Designing a nanobody against a Mesorhizobium pentapeptide repeat protein

The target is a pentapeptide repeat-containing protein from an unclassified Mesorhizobium, possibly one domain of it: MRAREIQRSNFQGANLTNVDFTKAELGRAQFHDADISGSRFSFANLARADFRGATFTAPIDFDRAFFFLTRIEGVDLSNSAGLSQWQLNMACGDARTELPSGLTRPEDWPCQFQQE

The starting nanobody, numbered sequentially rather than by an antibody scheme: QVQLVESGGGLVQAGGSLRLSCAASGYSFSAYDFGWFRQAPGKEREGVAAMTPSGGKRLYADSVKGRFTISRDKGKNTVYLQMDSLKPEDTATYYCAAHEAGNITGGPFHWGQGTQVTVSS

Structure prediction before any mutation:
């Protein structure tokens, strides 16, 4: 599936295993309870996308994806590929978020989502 | 519907400065995240800077941190990118982008037409 042609999608509960989302415009996309195992998000725009409750038992590629306020609270990212500290610094995780080795939890987690 | 118009691009020598403007029109300027993106020929479009509607969070790509500053003027519905200490590697088409920050699933990104920045050595 060529996911780059999909924008603003609700994928809650979907089976999205091994999907190529490279360069996809996924701002505010909902992945709650979705299975995204083995999927690729390289260069994707994930601003405010929501991965809470997503399942991935195979590595996920996030290389250079745009993580502005992306919701990753409680998500296990320890096996993710391509993550940088810059991406985490712009994302929204919490104490339960698990990170790949070599990366640190930003001090401003969890994000404050007051009305903006 | 939000409309975005970039301006302020041009030719500048390395070490110089430019200020890009993004004029936003629509009925709810304060409800949008704003970002600046750039795309050089043959390369993928990449994020440069972003900020929340209030301006309370402002984030920058590592390649421009310390040199570029995103800001806004709520009275003029305008977002800016101040670019200092420019390098030839900053040569690209720069795009302003916005999307709704509120609790609305599926809101689209809005993109400007782009403005060219060329940095000569």
């Amino acid at each position: 599936m060529r996911a780059r042609e999909i924008q603003r999608s609700n994928f809650q509960g979907a089976n999205l295993t091994n999907v190529d989302f490279t360069k996809a415009e996924l701002g505010r996309a909902q992945f709650h309870d979705a299975d995204i195992s083995g999927s690729r998000f390289s260069f994707a725009n994930l601003a405010r996308a929501d991965f809470r409750g997503a399942t991935f038992t195979a590595p996920i590629d996030f290389d250079r994806a745009f993580f502005f306020l992306t919701r990753i609270e409680g998500v296990d990212l320890s096996n993710s590929a391509g993550l940088s500290q810059w991406q985490l610094n712009m994302a929204c995780g919490d104490a339960r978020t698990e990170l790949p080795s070599g990366l640190t939890r930003p001090e401003d987690w969890p994000c404050q989502f007051q009305q903006e | 519907q939000v409309q975005l118009v970039e301006s302020g691009g041009g030719l500048v020598q390395a070490g110089g400065s430019l200020r890009l403007s993004c004029a936003a029109s629509g009925y709810s300027f304060s409800a949008y995240d704003f970002g600046w993106f750039r795309q050089a020929p043959g390369k993928e479009r990449e994020g440069v800077a972003a900020m929340t509607p209030s301006g309370g969070k402002r984030l920058y790509a590592d390649s421009v941190k310390g040199r570029f500053t995103i800001s806004r003027d709520k009275g003029k519905n305008t977002v800016y990118l101040q670019m200092d200490s420019l390098k030839p590697e900053d040569t690209a088409t720069y795009y302003c982008a916005a999307h709704e920050a509120g609790n609305i699933t599926g809101g689209p990104f809005h993109w400007g037409q782009g403005t060219q920045v060329t940095v000569s050595s």

Every structure and binding outcome here is computed, and none is measured.

Problem: Is predicted binding gained or reduced by mutating the binder from S to P at position 54, in CDR2?

Solution: Greatly reduced. S54 only grazes target E116, yet the mutant has no reliable pose. Proline may distort the loop's backbone. The parent sequence stays.

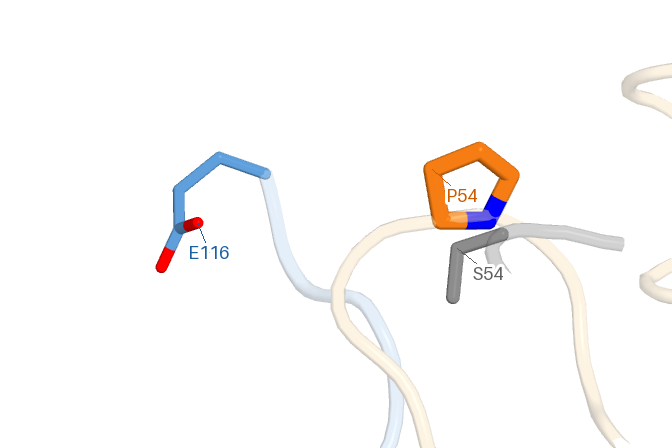
S to P at position 54 near target E116, with the old side chain gray, the new orange and target residues blue. The close-ups each come from a single predicted structure, whose polar contacts are dashed; only those that persist from model to model count as bonds in the text.

Problem: I'm tempted to drop a CDR3 mutant with H to W at position 99, A to K at 101 and N to G at 103. Would I miss a better predicted binder?

Solution: Yes, it is predicted to bind better and becomes the parent sequence. W99 trades histidine's contacts with target R28 and R48 for F66 and F68, plausible partners for a large aromatic ring. K101 lies against target R48, while G103 still only brushes R28. No single mutation can take the credit.

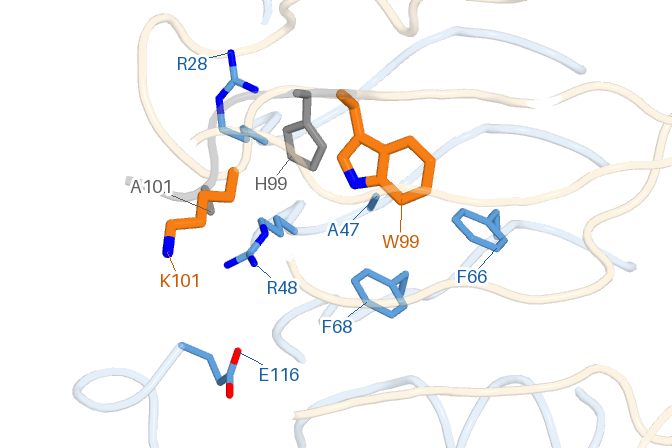
H to W at position 99 and A to K at 101, with target R28, R48, F66 and F68.

Problem: Explain briefly how G to W at position 103 changes predicted binding.

Solution: It erodes binding and is discarded. Tryptophan reaches target R48, R71 and F113, but binder E100 and G102 lose their backbone hydrogen bonds to target R28. The loop may need glycine's flexibility.

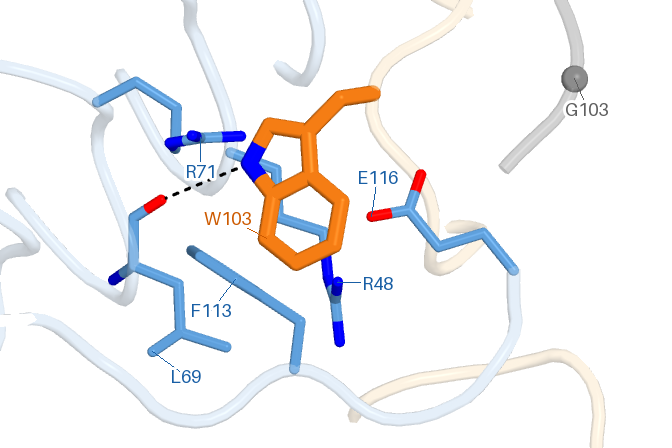
G to W at position 103 with target R48, R71 and F113, the old binder overlaid on the new pose.

Problem: Is predicted binding gained or reduced with G to D at position 103?

Solution: Reduced, so glycine stays. Aspartate forms no salt bridge with nearby target R28, and binder F109 loses its hold on target E25 and F66. Even a small side chain may unsettle CDR3.

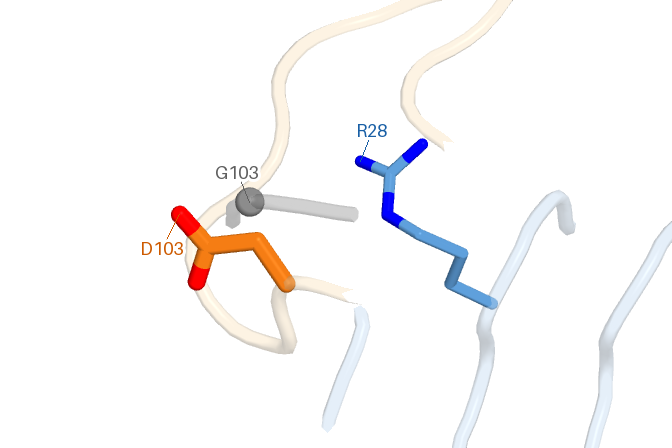
G to D at position 103, with target R28.

Problem: Would dropping K to E at position 57, in CDR2, mean missing a better predicted binder?

Solution: No, drop it; predicted binding declines sharply. The salt bridge to target D108 disappears, the pose shifts, and binder E44 loses its bridge to target K23. The charge reversal probably removes an anchor.

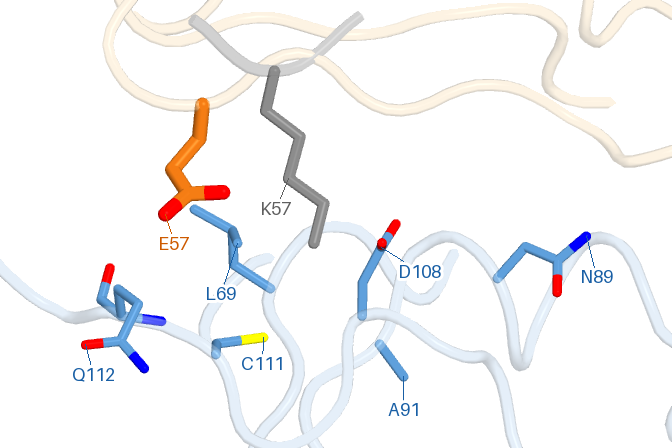
K to E at position 57, with target L69 and D108.

Problem: How does D to N at position 33, in CDR1, change predicted binding?

Solution: It erodes binding severely and is rejected. D33 pairs with target R48 and rests on F68. Asparagine is similar in shape but neutral, and no dependable pose emerges, suggesting that the charge matters.

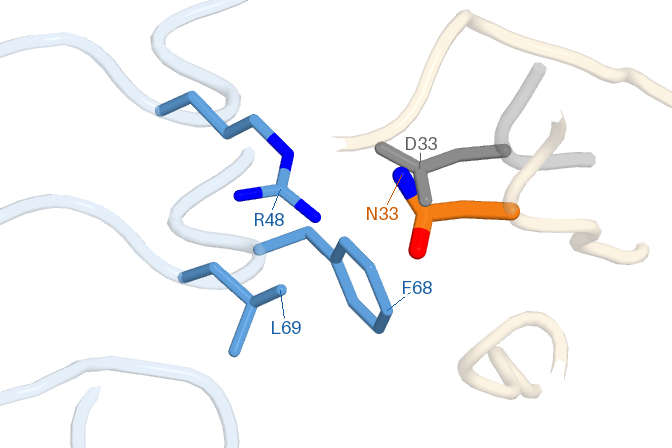
D to N at position 33, with target R48 and F68.

Problem: Is predicted binding gained or reduced with D to G at position 33, K to R at 101 and G to F at 103?

Solution: Greatly reduced, and the parent sequence stands. The mutant cannot be placed with confidence. Losing the acid that pairs with target R48 and the glycine at 103 are both plausible causes, while R101's effect is unknown.

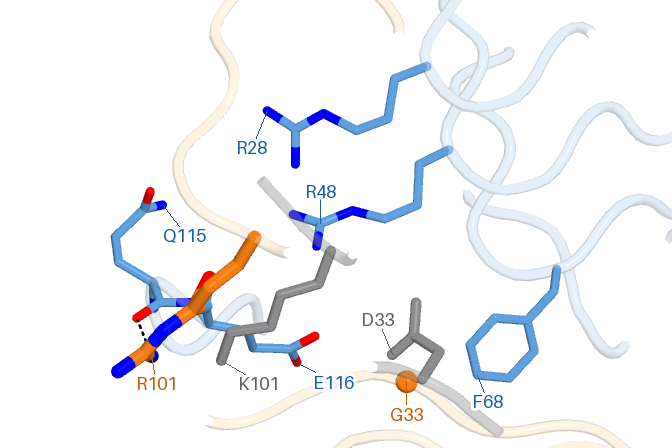
D to G at position 33 and K to R at 101, with target R28, R48 and F68.

Problem: I'm tempted to drop L to E at position 59, in CDR2. Would I miss a better predicted binder?

Solution: Yes, keep it as the new parent sequence; predicted binding improves. Like leucine, glutamate touches target F68 and M90, but it also puts a like charge near D108. Binder K57 gains contact with target F68, though the contacts do not clearly explain the improvement.

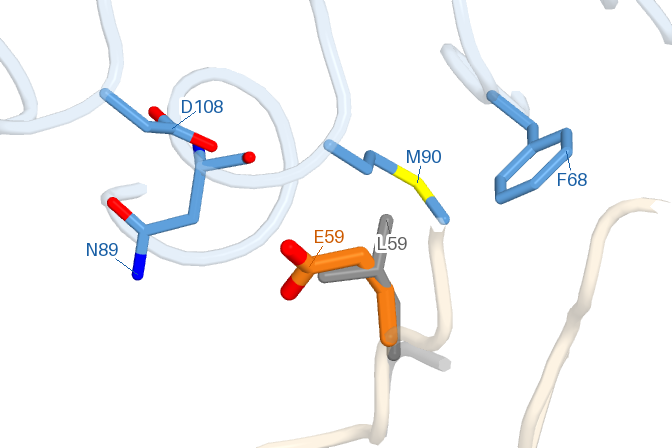
L to E at position 59, with target F68, M90 and D108.

Problem: Explain how D to E at position 33, P to K at 53 and E to Y at 100 change predicted binding.

Solution: Together they erode it, and none is kept. E33 still bridges to target R48 but leaves F68, K53 loosens the contact with target E116, and Y100 gives up both the salt bridge and the backbone hydrogen bond to target R28. Any of these could contribute.

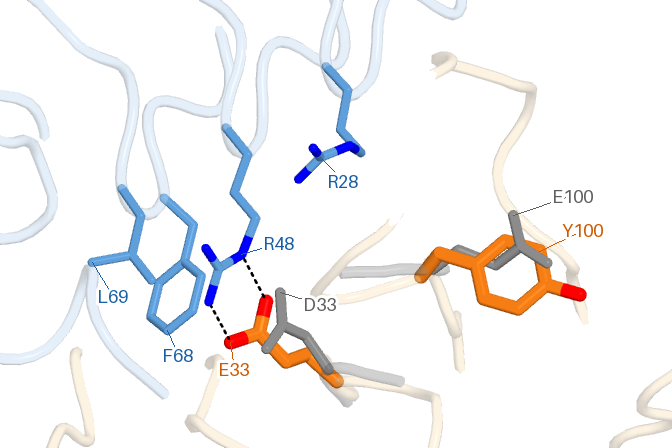
D to E at position 33 and E to Y at 100, with target R28, R48 and F68.

Problem: Is predicted binding gained or reduced with T to N at position 52, E to L at 59 and F to L at 109?

Solution: Greatly reduced, so the parent sequence stays. In CDR2, N52 loses threonine's hydrogen bond to target E116, and L59 undoes the earlier gain. In CDR3, L109 no longer reaches target A47 or F66. The blame cannot be divided.

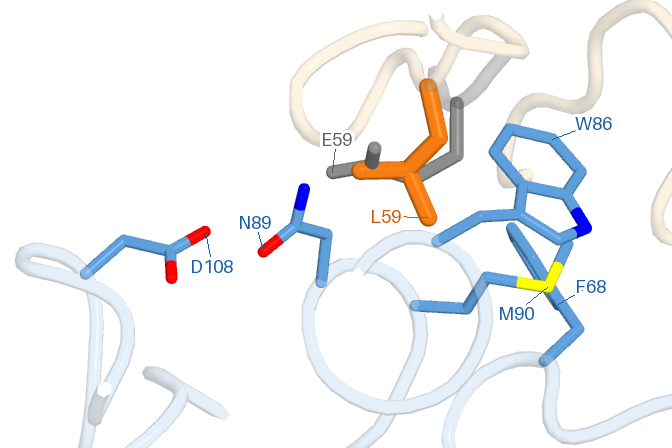
E to L at position 59, with target F68, M90 and D108.

Problem: Would dropping S to N at position 54 mean missing a better predicted binder?

Solution: No, it is predicted to bind about the same, and serine stays. S54 now hydrogen-bonds to target E116 and the backbone of Q115. Asparagine loses those bonds, so they appear dispensable.

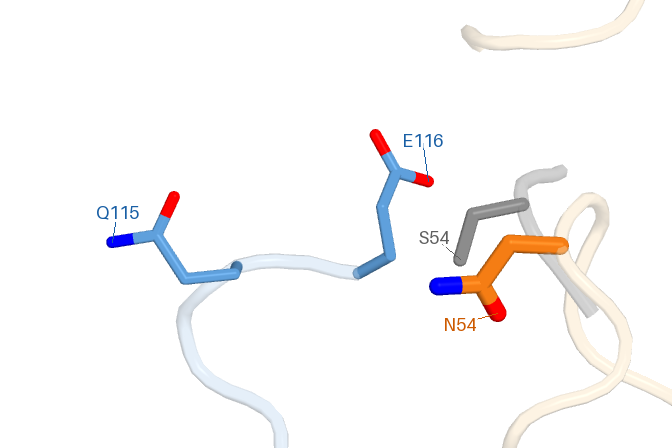
S to N at position 54, with target Q115 and E116.

Problem: How does T to V at position 105, in CDR3, change predicted binding?

Solution: It leaves binding about as is and is not adopted. The similarly shaped valine keeps contact with target S9 and exchanges R28 for Q30. Threonine's hydroxyl seems to add little.

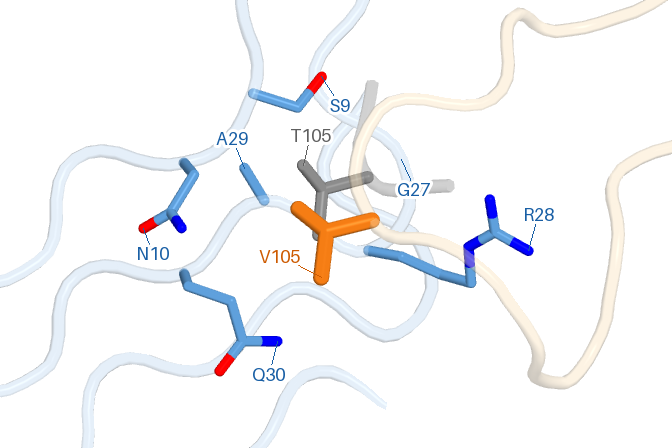
T to V at position 105, with target S9, R28 and Q30.

Problem: Is predicted binding gained or reduced with G to Q at position 107, in CDR3?

Solution: Neither; it is essentially unchanged, and G107 remains. Glycine skims target G27 and R28, and glutamine finds no lasting partner. Binder G103 gains a backbone hydrogen bond to target R28 as E100 loses one, perhaps an even trade.

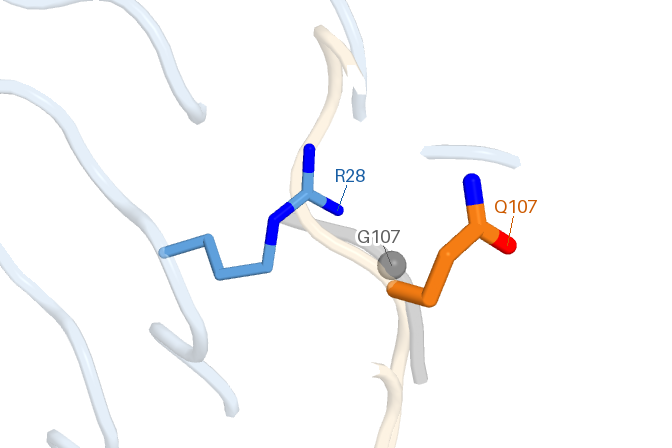
G to Q at position 107, with target R28.

Problem: I'm tempted to drop E to L at position 59 combined with G to S at both 102 and 103. Would I miss a better predicted binder?

Solution: No, drop it; predicted binding declines. S103 touches target R28, but S102 loses glycine's backbone hydrogen bond to it. Restoring L59 could also account for the decline, so the serines cannot be judged alone.

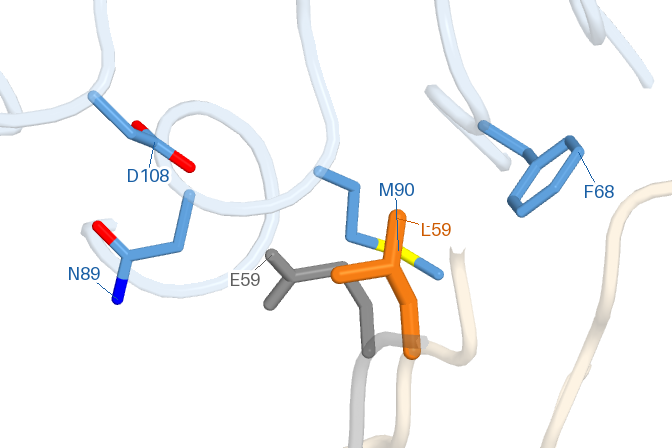
E to L at position 59, with target F68, M90 and D108.

Problem: Explain how G to I at position 106, in CDR3, changes predicted binding.

Solution: It boosts binding, and this mutant becomes the parent sequence. Glycine offers only a backbone hydrogen bond to target G27. Isoleucine nestles among target loop residues I6, Q7, R8, S9, E25, L26 and A29, and its backbone bonds to R28. Binder G107 gains backbone bonds to target G27 and N45. The branched hydrophobic side chain probably fills a hollow and steadies the loop.

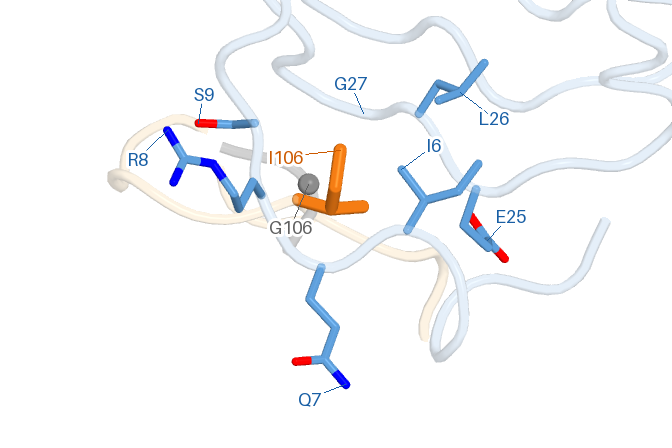
G to I at position 106, with target I6 to S9 and E25 to G27.

Problem: Is predicted binding gained or reduced with T to M at position 52?

Solution: Neither, so threonine stays. Methionine extends beyond target F68 to L69 and M90, but binder K57 loses contact with target F68 and L69. The longer side chain may simply take over its neighbour's role.

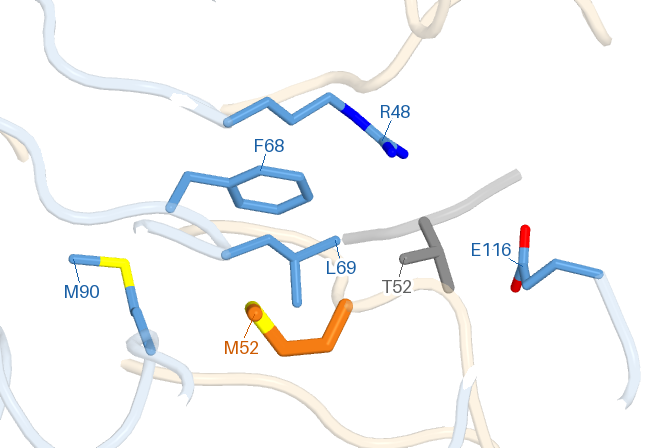
T to M at position 52, with target F68, L69 and M90.

Problem: Would dropping F to W at position 109 mean missing a better predicted binder?

Solution: No, drop it; predicted binding falls steeply. Tryptophan keeps contact with target E25, N45 and F66 and adds A47, but backbone hydrogen bonds disappear from binder 109 to target E25, from I106 to R28 and from G107 to G27. The larger ring probably displaces CDR3.

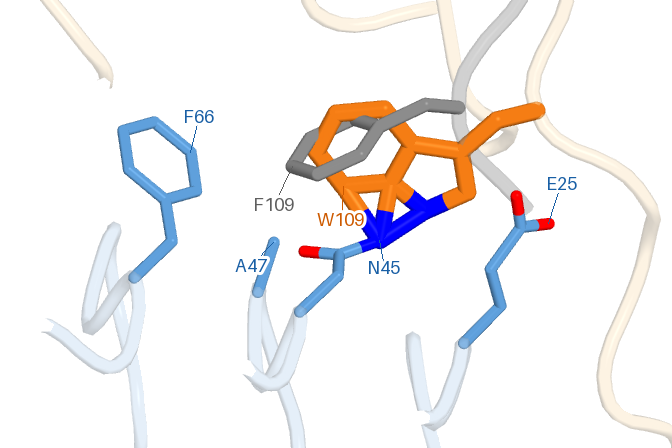
F to W at position 109, with target E25, N45, A47 and F66.

Problem: How does G to L at position 103 change predicted binding?

Solution: It erodes binding severely and is discarded. Glycine's backbone hydrogen bond to target R28 is lost, and binder I106 loses its own bond to R28 and its contacts with E25 and L26. As with tryptophan and aspartate, a side chain here seems to disturb the loop.

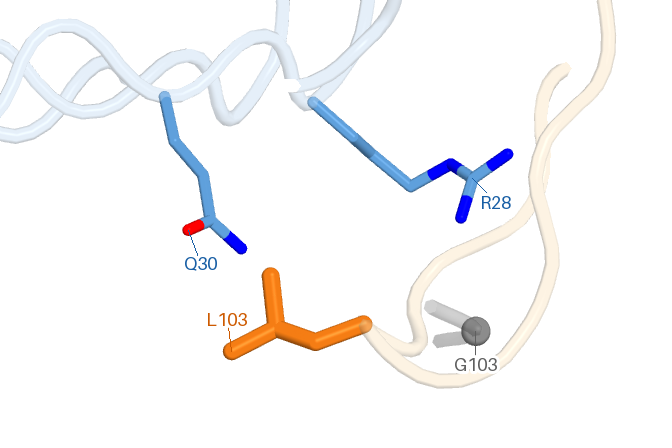
G to L at position 103 with target R28 and Q30, the old binder overlaid on the new pose.

The best design carries W99, K101, G103, E59 and I106, and is predicted to bind far better than the start: QVQLVESGGGLVQAGGSLRLSCAASGYSFSAYDFGWFRQAPGKEREGVAAMTPSGGKREYADSVKGRFTISRDKGKNTVYLQMDSLKPEDTATYYCAAWEKGGITIGPFHWGQGTQVTVSS

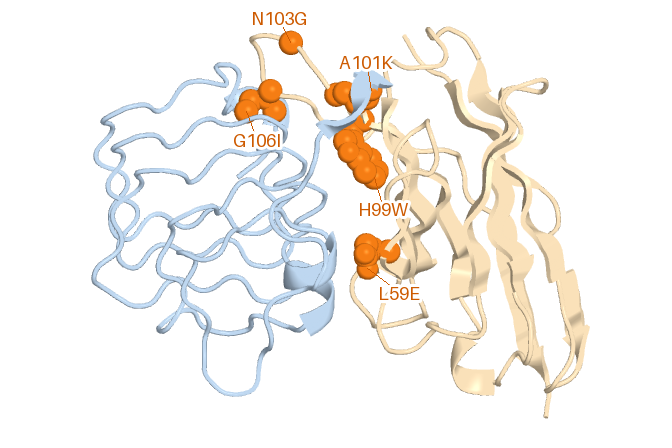
The final complex, with the target pale blue, the binder pale orange and side chains that differ from the start as orange spheres.

The predictions favor a CDR3 whose backbone hydrogen-bonds to target G27 and R28, with glycine at binder position 103 and a hydrophobic isoleucine at 106 against the target loops around I6 and L26. They favor an acid at binder 33 for target R48, lysine at 57 for target D108, and glutamate over leucine at 59. Binder W99 and F109 cover the patch around target F66, although W99 is never tested alone. Binder positions 52, 54, 105 and 107 tolerate some change. The predictions argue against proline at 54, tryptophan at 109, side chains at 103, and neutralizing D33 or reversing the charge of K57.